Q: What is the target?

A: It is a RICIN domain-containing protein from Streptomyces, possibly just one domain of it. The site is mostly loops, with some strand residues, and mixes hydrophobic and polar side chains.

Q: Here is the target sequence: MERVANGTYTFRSGAKSLTAEVGRTPDGYVTLRAANGCLEVRGGELTLNVPLQPGIEVSEQTCDAGNTLQRWQLERVGGGYRLTNAITQMAVAVSGDGRLVQYPPDQRRPAVWRLTAE

And here is the starting binder, a 91-residue minibinder: MLFRRLTRAEKRLIKEFFRLFYRHFREGARRNSREFRRYLRRLNRADVDDDDEFLDALEDLYDFVQDYLYDDDGRYGRYFFRRFFRRFRRR

Predicted starting complex, target first:
């Protein structure tokens, strides 16, 4: 059961900060709408399996209620939350250049996000 | 019965998962791609208000894909496939 109510939050993990609106969806997940769109695991243009690979970028894309790659789970971990994609089951990590990427949580330590309600 | 009862929203999410799964796996001359489509079509045609029909179609497709992933040595495919369905399985 998600404990994070709908609303706008600032997500902080180390130096990385992201402001996003949490919106509960009927399937039991949430959308995360940031300044330039909804967080989405990118599908790539040309190859099958791209969104299902470790290391694939998570970025803000045009919000689309039918796009299930924009569905997320906020999982309570220690002092915050990790962001897990509903479809790929991979967690968001922050790359060395500050981009959001997905990895299985046992392959790369997920970013832990502290939420502050706006 | 492998899966618990599912809501309409959960059934819709599962259908979309398999559409993405099919789209992002190899197709072409492989026999498994044609069979995958047949199983997926059955799932998509199942009456969402008939839990038994939907769950039977789902179980058949799930078993087919699981056997495919096992034979194809697709480690990441098996990883996300199992994790996605964990929340829908009966305990």
């Amino acid at each position: 059961m998600e404990r994070v109510a709908n609303g706008t939050y600032t997500f902080r993990s180390g130096a990385k900060s992201l402001t996003a609106e949490v919106g509960r969806t009927p399937d039991g997940y949430v959308t995360l709408r940031a300044a330039n769109g909804c967080l989405e695991v990118r599908g790539g243009e040309l190859t099958l399996n791209v969104p299902l690979q470790p290391g694939i970028e998570v970025s803000e894309q045009t919000c689309d209620a039918g796009n299930t790659l924009q569905r997320w789970q906020l999982e309570r971990v220690g002092g915050g939350y990790r962001l897990t994609n509903a479809i790929t089951q991979m967690a968001v990590a922050v790359s060395g250049d500050g981009r959001l990427v997905q990895y299985p949580p046992d392959q790369r330590r997920p970013a832990v996000w502290r939420l502050t309600a706006e | 019965m492998l899966f618990r009862r599912l809501t309409r929203a959960e059934k819709r999410l599962i259908k979309e998962f398999f559409r993405l799964f099919y789209r992002h796996f190899r197709e072409g001359a492989r026999r498994n791609s044609r069979e995958f489509r047949r199983y997926l079509r059955r799932l998509n045609r199942a009456d969402v208000d008939d839990d038994d029909e939907f769950l039977d179609a789902l179980e058949d497709l799930y078993d087919f894909v699981q056997d495919y992933l096992y034979d194809d040595d697709g480690r990441y495919g098996r990883y996300f496939f199992r994790r996605f369905f964990r929340r829908f399985r009966r305990r």

How are substitutions in the binder judged?

A: Each candidate is compared with the parent sequence, the best design so far. All structures and effects on binding come from computation, not experiment.

Q: Binder E16, in helix 1, rests against target T68. How does E16D compare with the parent sequence?

A: It probably outperforms it, and is carried forward. D16 keeps the negative charge and still touches T68, so the contacts don't explain the gain.

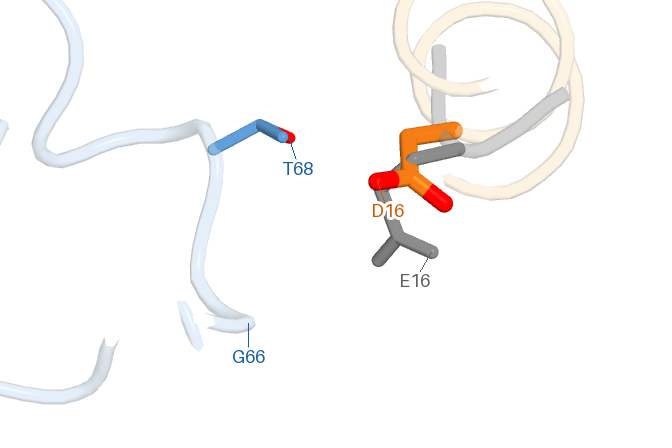
E16D beside target G66 and T68, with the old side chain gray, the new one orange and target residues blue. Each close-up shows one of several predicted models, with close polar atoms joined by dashes; the description keeps to bonds found in a majority of the models.

Q: Binder R87, in helix 4, lies against target Y29 and hydrogen-bonds to it. Would R87I make the binder better?

A: Probably not; it looks worse, and the binder cannot be placed reliably. Isoleucine lacks arginine's reach and hydrogen-bonding groups, which Y29 may require.

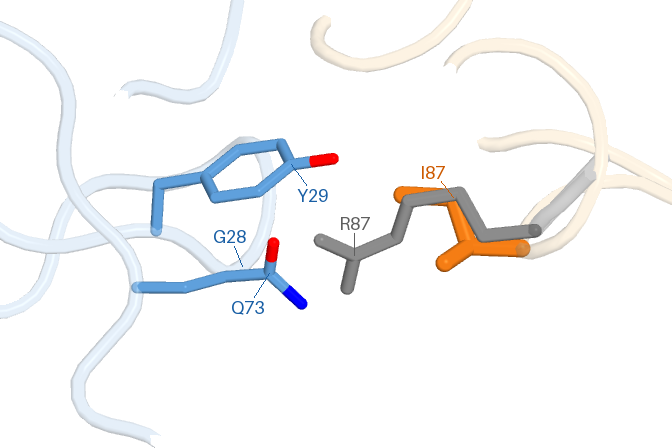
R87I with target G28, Y29 and Q73.

Q: Binder F17 touches target I87. Is F17L with R87P, at the Y29 contact, better, worse or the same?

A: Far worse, by prediction, with no dependable binding arrangement. Proline cannot make arginine's hydrogen bond and may disrupt helix 4, though the smaller leucine could share the blame.

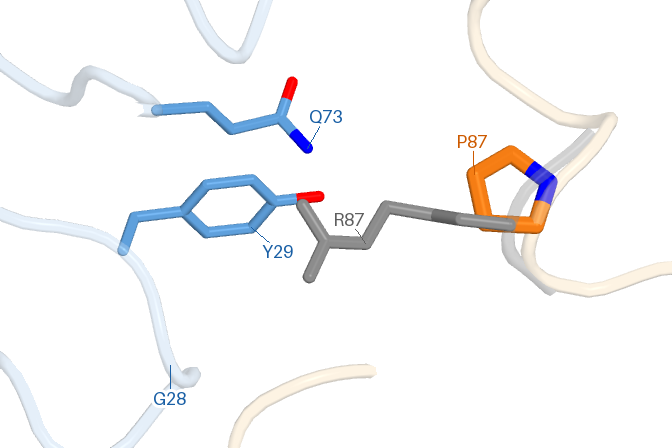
R87P with target G28, Y29 and Q73.

Q: Binder D16 meets target T68, and binder F21 meets target L52. Sort D16Y plus F21L: stronger binder, weaker binder or no change?

A: A much weaker binder is predicted, its position uncertain. Tyrosine might crowd T68, or leucine might cover L52 poorly; the effects cannot be separated.

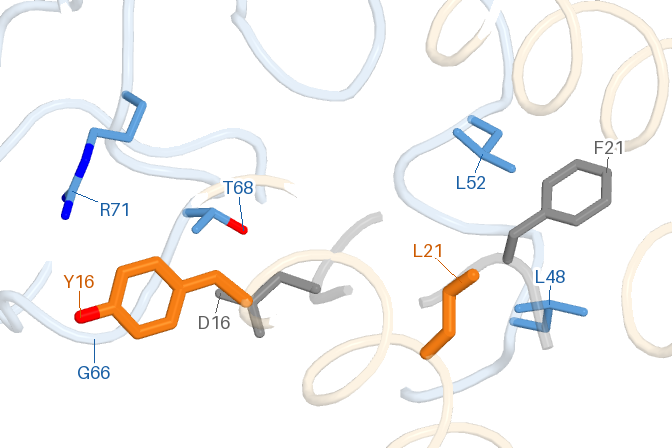
D16Y and F21L near target L52 and T68.

Q: Binder R5, in a loop, has no stable target contact, while binder Y79 touches target P104. Is binding preserved, improved or reduced following R5D and Y79F?

A: Preserved, in the model, so neither is adopted. F79 touches target P104 and P105, binder H24 reaches target L52, and D5 stays unengaged. The ring at 79 probably matters more than its hydroxyl.

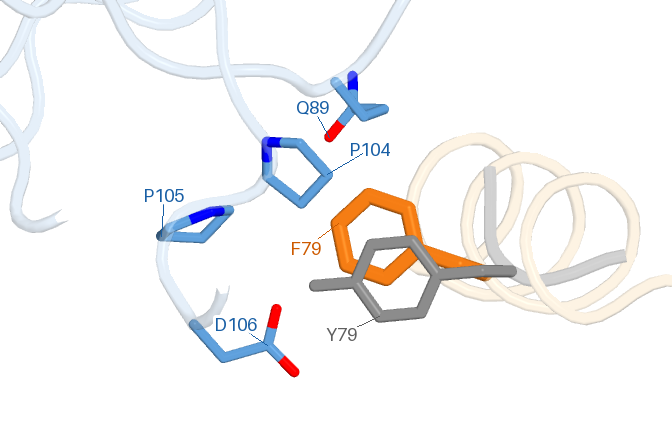
Y79F near target P104 and P105.

Q: Binder F80, in helix 4, sits against target L52, M90 and P104. Would you call F80M a stronger or weaker binder?

A: Much stronger, as computed, and it becomes the parent sequence. The binder shifts: M80 meets target L52, T88 and Q89, while binder Y76 gains target M90. Replacing the broad ring with a nonaromatic hydrophobic chain may let the helix settle better.

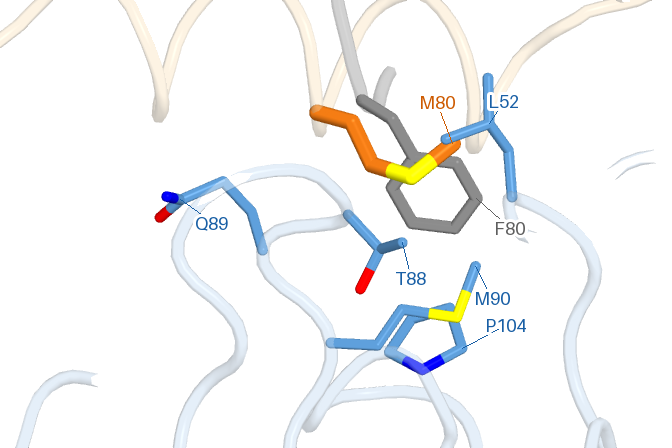
F80M among target L52, T88, Q89, M90 and P104.

Q: Binder H24 only grazes target N49 and V50, and binder E27 has no lasting contact. Evaluate H24Y with E27R.

A: It probably matches the parent sequence, which stays. Y24 leans on target L52, but R27 finds no consistent partner, and the added contact apparently offers little here.

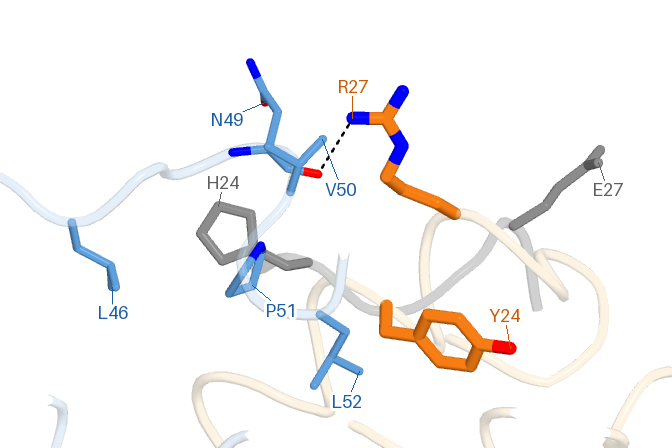
H24Y and E27R near target N49, V50 and L52.

Q: Binder L20 touches target L69, and binder M80 touches target L52, T88 and Q89. Would L20Y with M80I help?

A: Probably, yes, and both are kept. Y20 spans target P51, L69 and I87, while I80 meets target T88, Q89 and M90. Binder F84 gains target Q89, and binder Y76 loses M90. Tyrosine's wider coverage of a hydrophobic patch could explain it, but neither substitution is isolated.

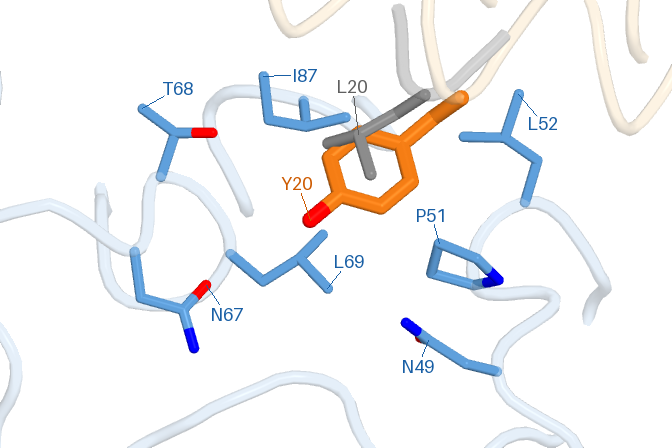
L20Y with target P51, L69 and I87.

Q: Binder H24 now touches target L52, while binder E27 remains unengaged. On this parent sequence, is H24Y with E27R better, worse or the same?

A: Better, the prediction says, and the pair is carried forward. Y24 keeps the L52 contact, and R27 now lies against target V50. The substitutions at 20 and 80 may have positioned helix 1 so that arginine's long chain can reach it.

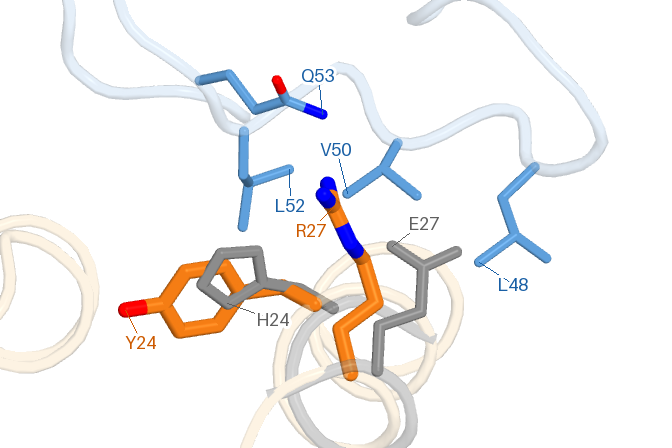
H24Y and E27R near target V50 and L52.

Q: Binder L13 touches target Y29 and T68, and binder D16 now hydrogen-bonds to T68. Where does L13Y with D16T fall: stronger, weaker or unchanged?

A: It is expected to bind far more weakly. Y13 adds target R71 and a hydrogen bond to target D27, among other gains, but T16 trades T68 for target I87. Binder A9 loses target P26 and D27, and binder F84 loses target Q89. The larger ring may displace the helix, or losing the T68 bond may be costly.

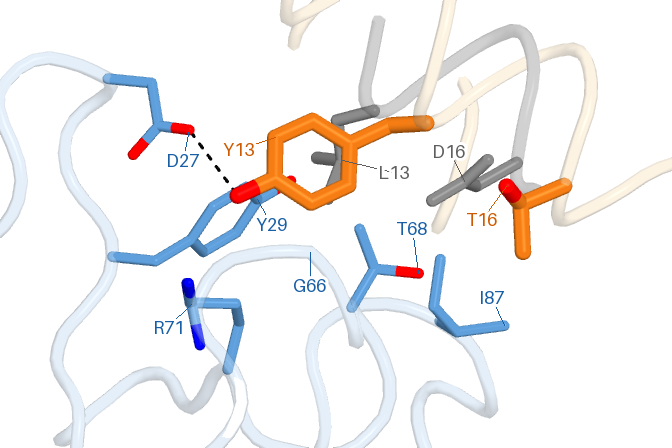
L13Y and D16T near target D27, Y29, T68, R71 and I87.

Q: Does D16Q, at that same hydrogen bond to target T68, preserve, improve or reduce binding?

A: Predicted binding is preserved, and D16 stays. Q16 touches T68 without the hydrogen bond, suggesting that neither the bond nor the charge is essential.

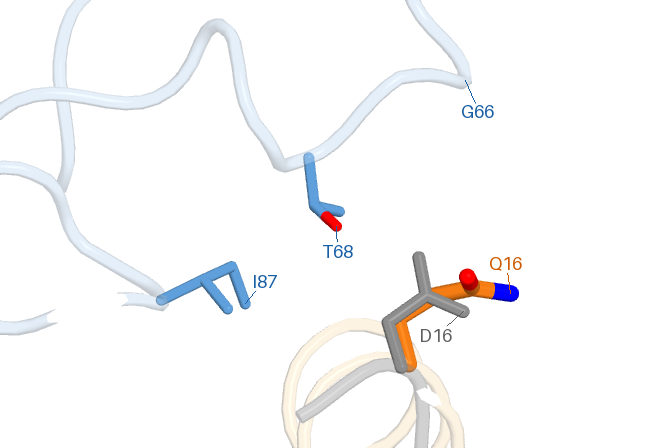
D16Q with target G66, T68 and I87.

Q: Binder L13 rests on target Y29 and T68, and binder F84 on target Q89. Would L13M with F84L bind more strongly or more weakly?

A: Far more weakly, in the model. Yet M13 adds target D27, R71, A86 and I87, L84 adds I87, and binder Y20 gains target L52. These extra contacts don't explain the decline, and either substitution could be responsible.

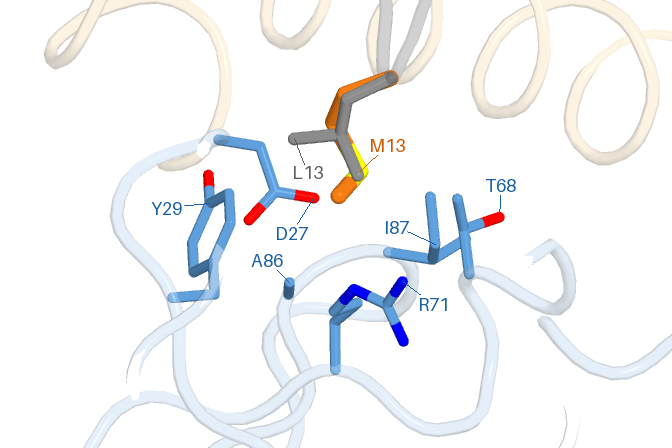
L13M among target D27, Y29, T68, R71, A86 and I87.

Q: Binder A9 touches target P26 and D27. How does A9P compare with the parent sequence?

A: It probably matches it and is not adopted. P9 keeps both contacts, and binder R23 gains target V50. Proline may be tolerated because it lies near the start of helix 1.

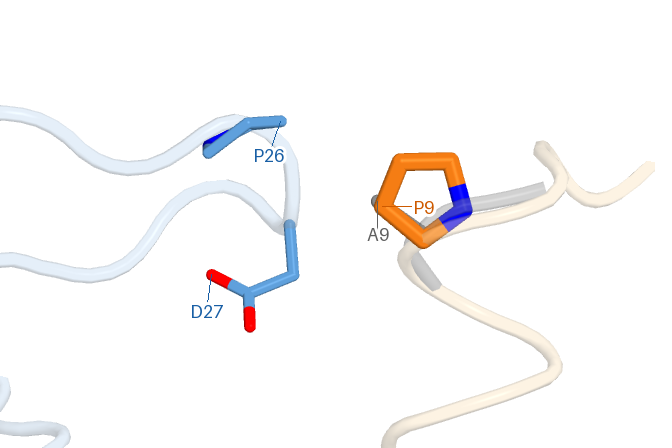
A9P beside target P26 and D27.

Q: Binder E10 just brushes target D27. Would E10Q help, together with A9P at the P26 and D27 contact?

A: Probably not; it looks unchanged. P9 holds the same contacts, and Q10 settles against D27. Removing a negative charge near that aspartate seems to bring little.

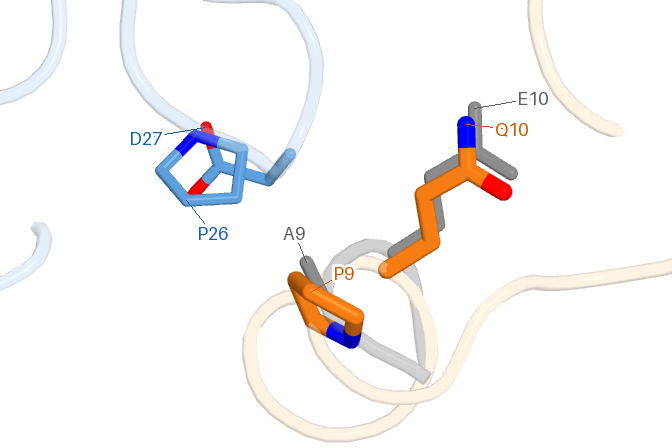
A9P and E10Q beside target P26 and D27.

Q: Binder F21 leans on target L52. Is F21W better, worse or the same?

A: About the same, as computed, so F21 stays. W21 adds target T88 and a hydrogen bond to the backbone of target I87, while binder R23 bonds to target N49. However, binder Y20 loses target P51, and binder Y24 and I80 lose L52. Gains and losses plausibly cancel.

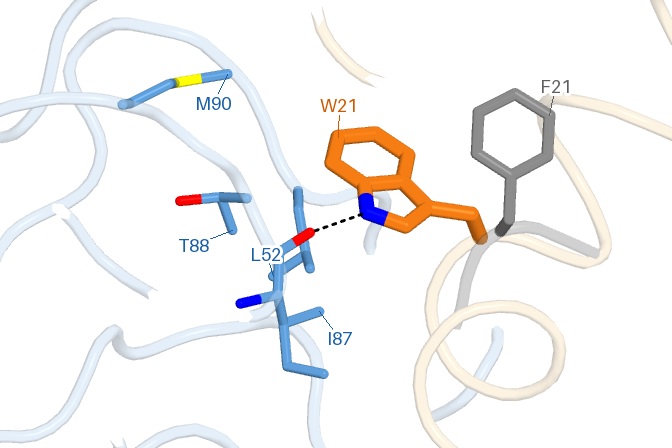
F21W with target L52, I87, T88 and M90.

Q: Binder F25 has no regular target contact. Is F25Y with A9P, beside target P26 and D27, stronger, weaker or unchanged?

A: No change is predicted, and neither is kept. P9 retains alanine's contacts, and Y25 stays unengaged, presumably leaving its hydroxyl nothing to contribute.

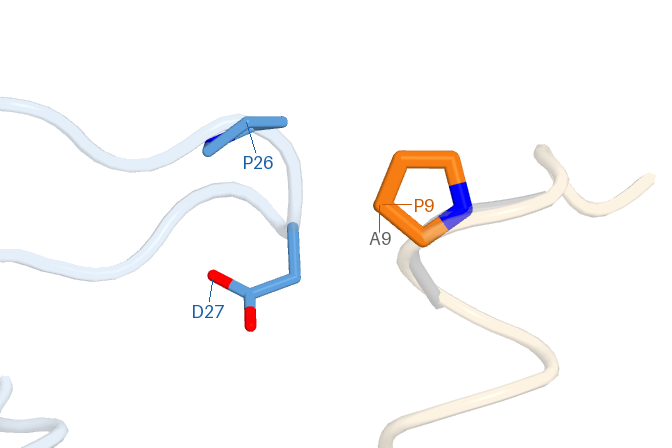
A9P with target P26 and D27.

Q: Binder F17 rests against target I87. Is binding preserved, improved or reduced following F17Y?

A: Greatly reduced, by prediction. Y17 still touches I87 and binder Y24 gains target V50, but binder Y76 loses target P54 and binder I80 loses target L52. The hydroxyl may fit poorly in this hydrophobic spot and disturb how helix 4 sits.

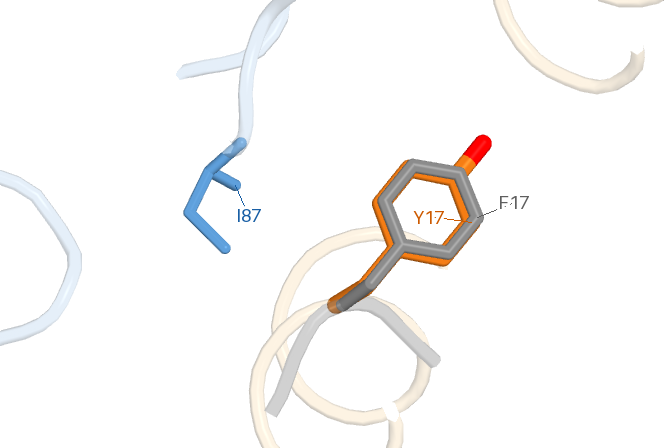
F17Y against target I87.

Q: Which design comes out best overall?

A: The one carrying E16D, L20Y, H24Y, E27R and F80I, predicted to bind far better than the start, with a confidently modelled interface: MLFRRLTRAEKRLIKDFFRYFYRYFRRGARRNSREFRRYLRRLNRADVDDDDEFLDALEDLYDFVQDYLYDDDGRYGRYIFRRFFRRFRRR

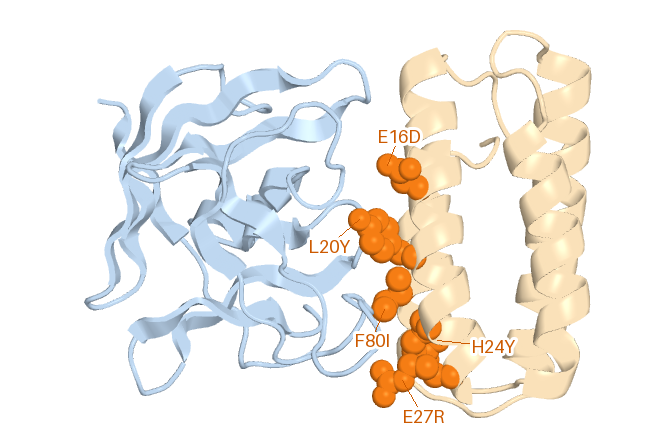
The final complex, with the target pale blue, the binder pale orange and side chains that differ from the start as orange spheres.

Q: What does this target want from a binder?

A: The predictions favor hydrophobic coverage from helices 1 and 4. In helix 1, binder F17 meets target I87, Y20 spans target P51, L69 and I87, and rings at 21 and 24 cover target L52, with R27 reaching target V50. In helix 4, they favor a nonaromatic hydrophobic residue at 80, against target L52 and T88 to M90, and arginine at 87 to hydrogen-bond with target Y29. Aspartate or glutamine at binder 16 suits target T68.

Binder positions 9, 10, 25 and 79 tolerate the substitutions tried. The predictions argue against tyrosine at 17 and replacing R87. Binder L13 and F84 are safest retained, although the evidence comes only from paired substitutions. Extra contacts alone are no guarantee of stronger predicted binding.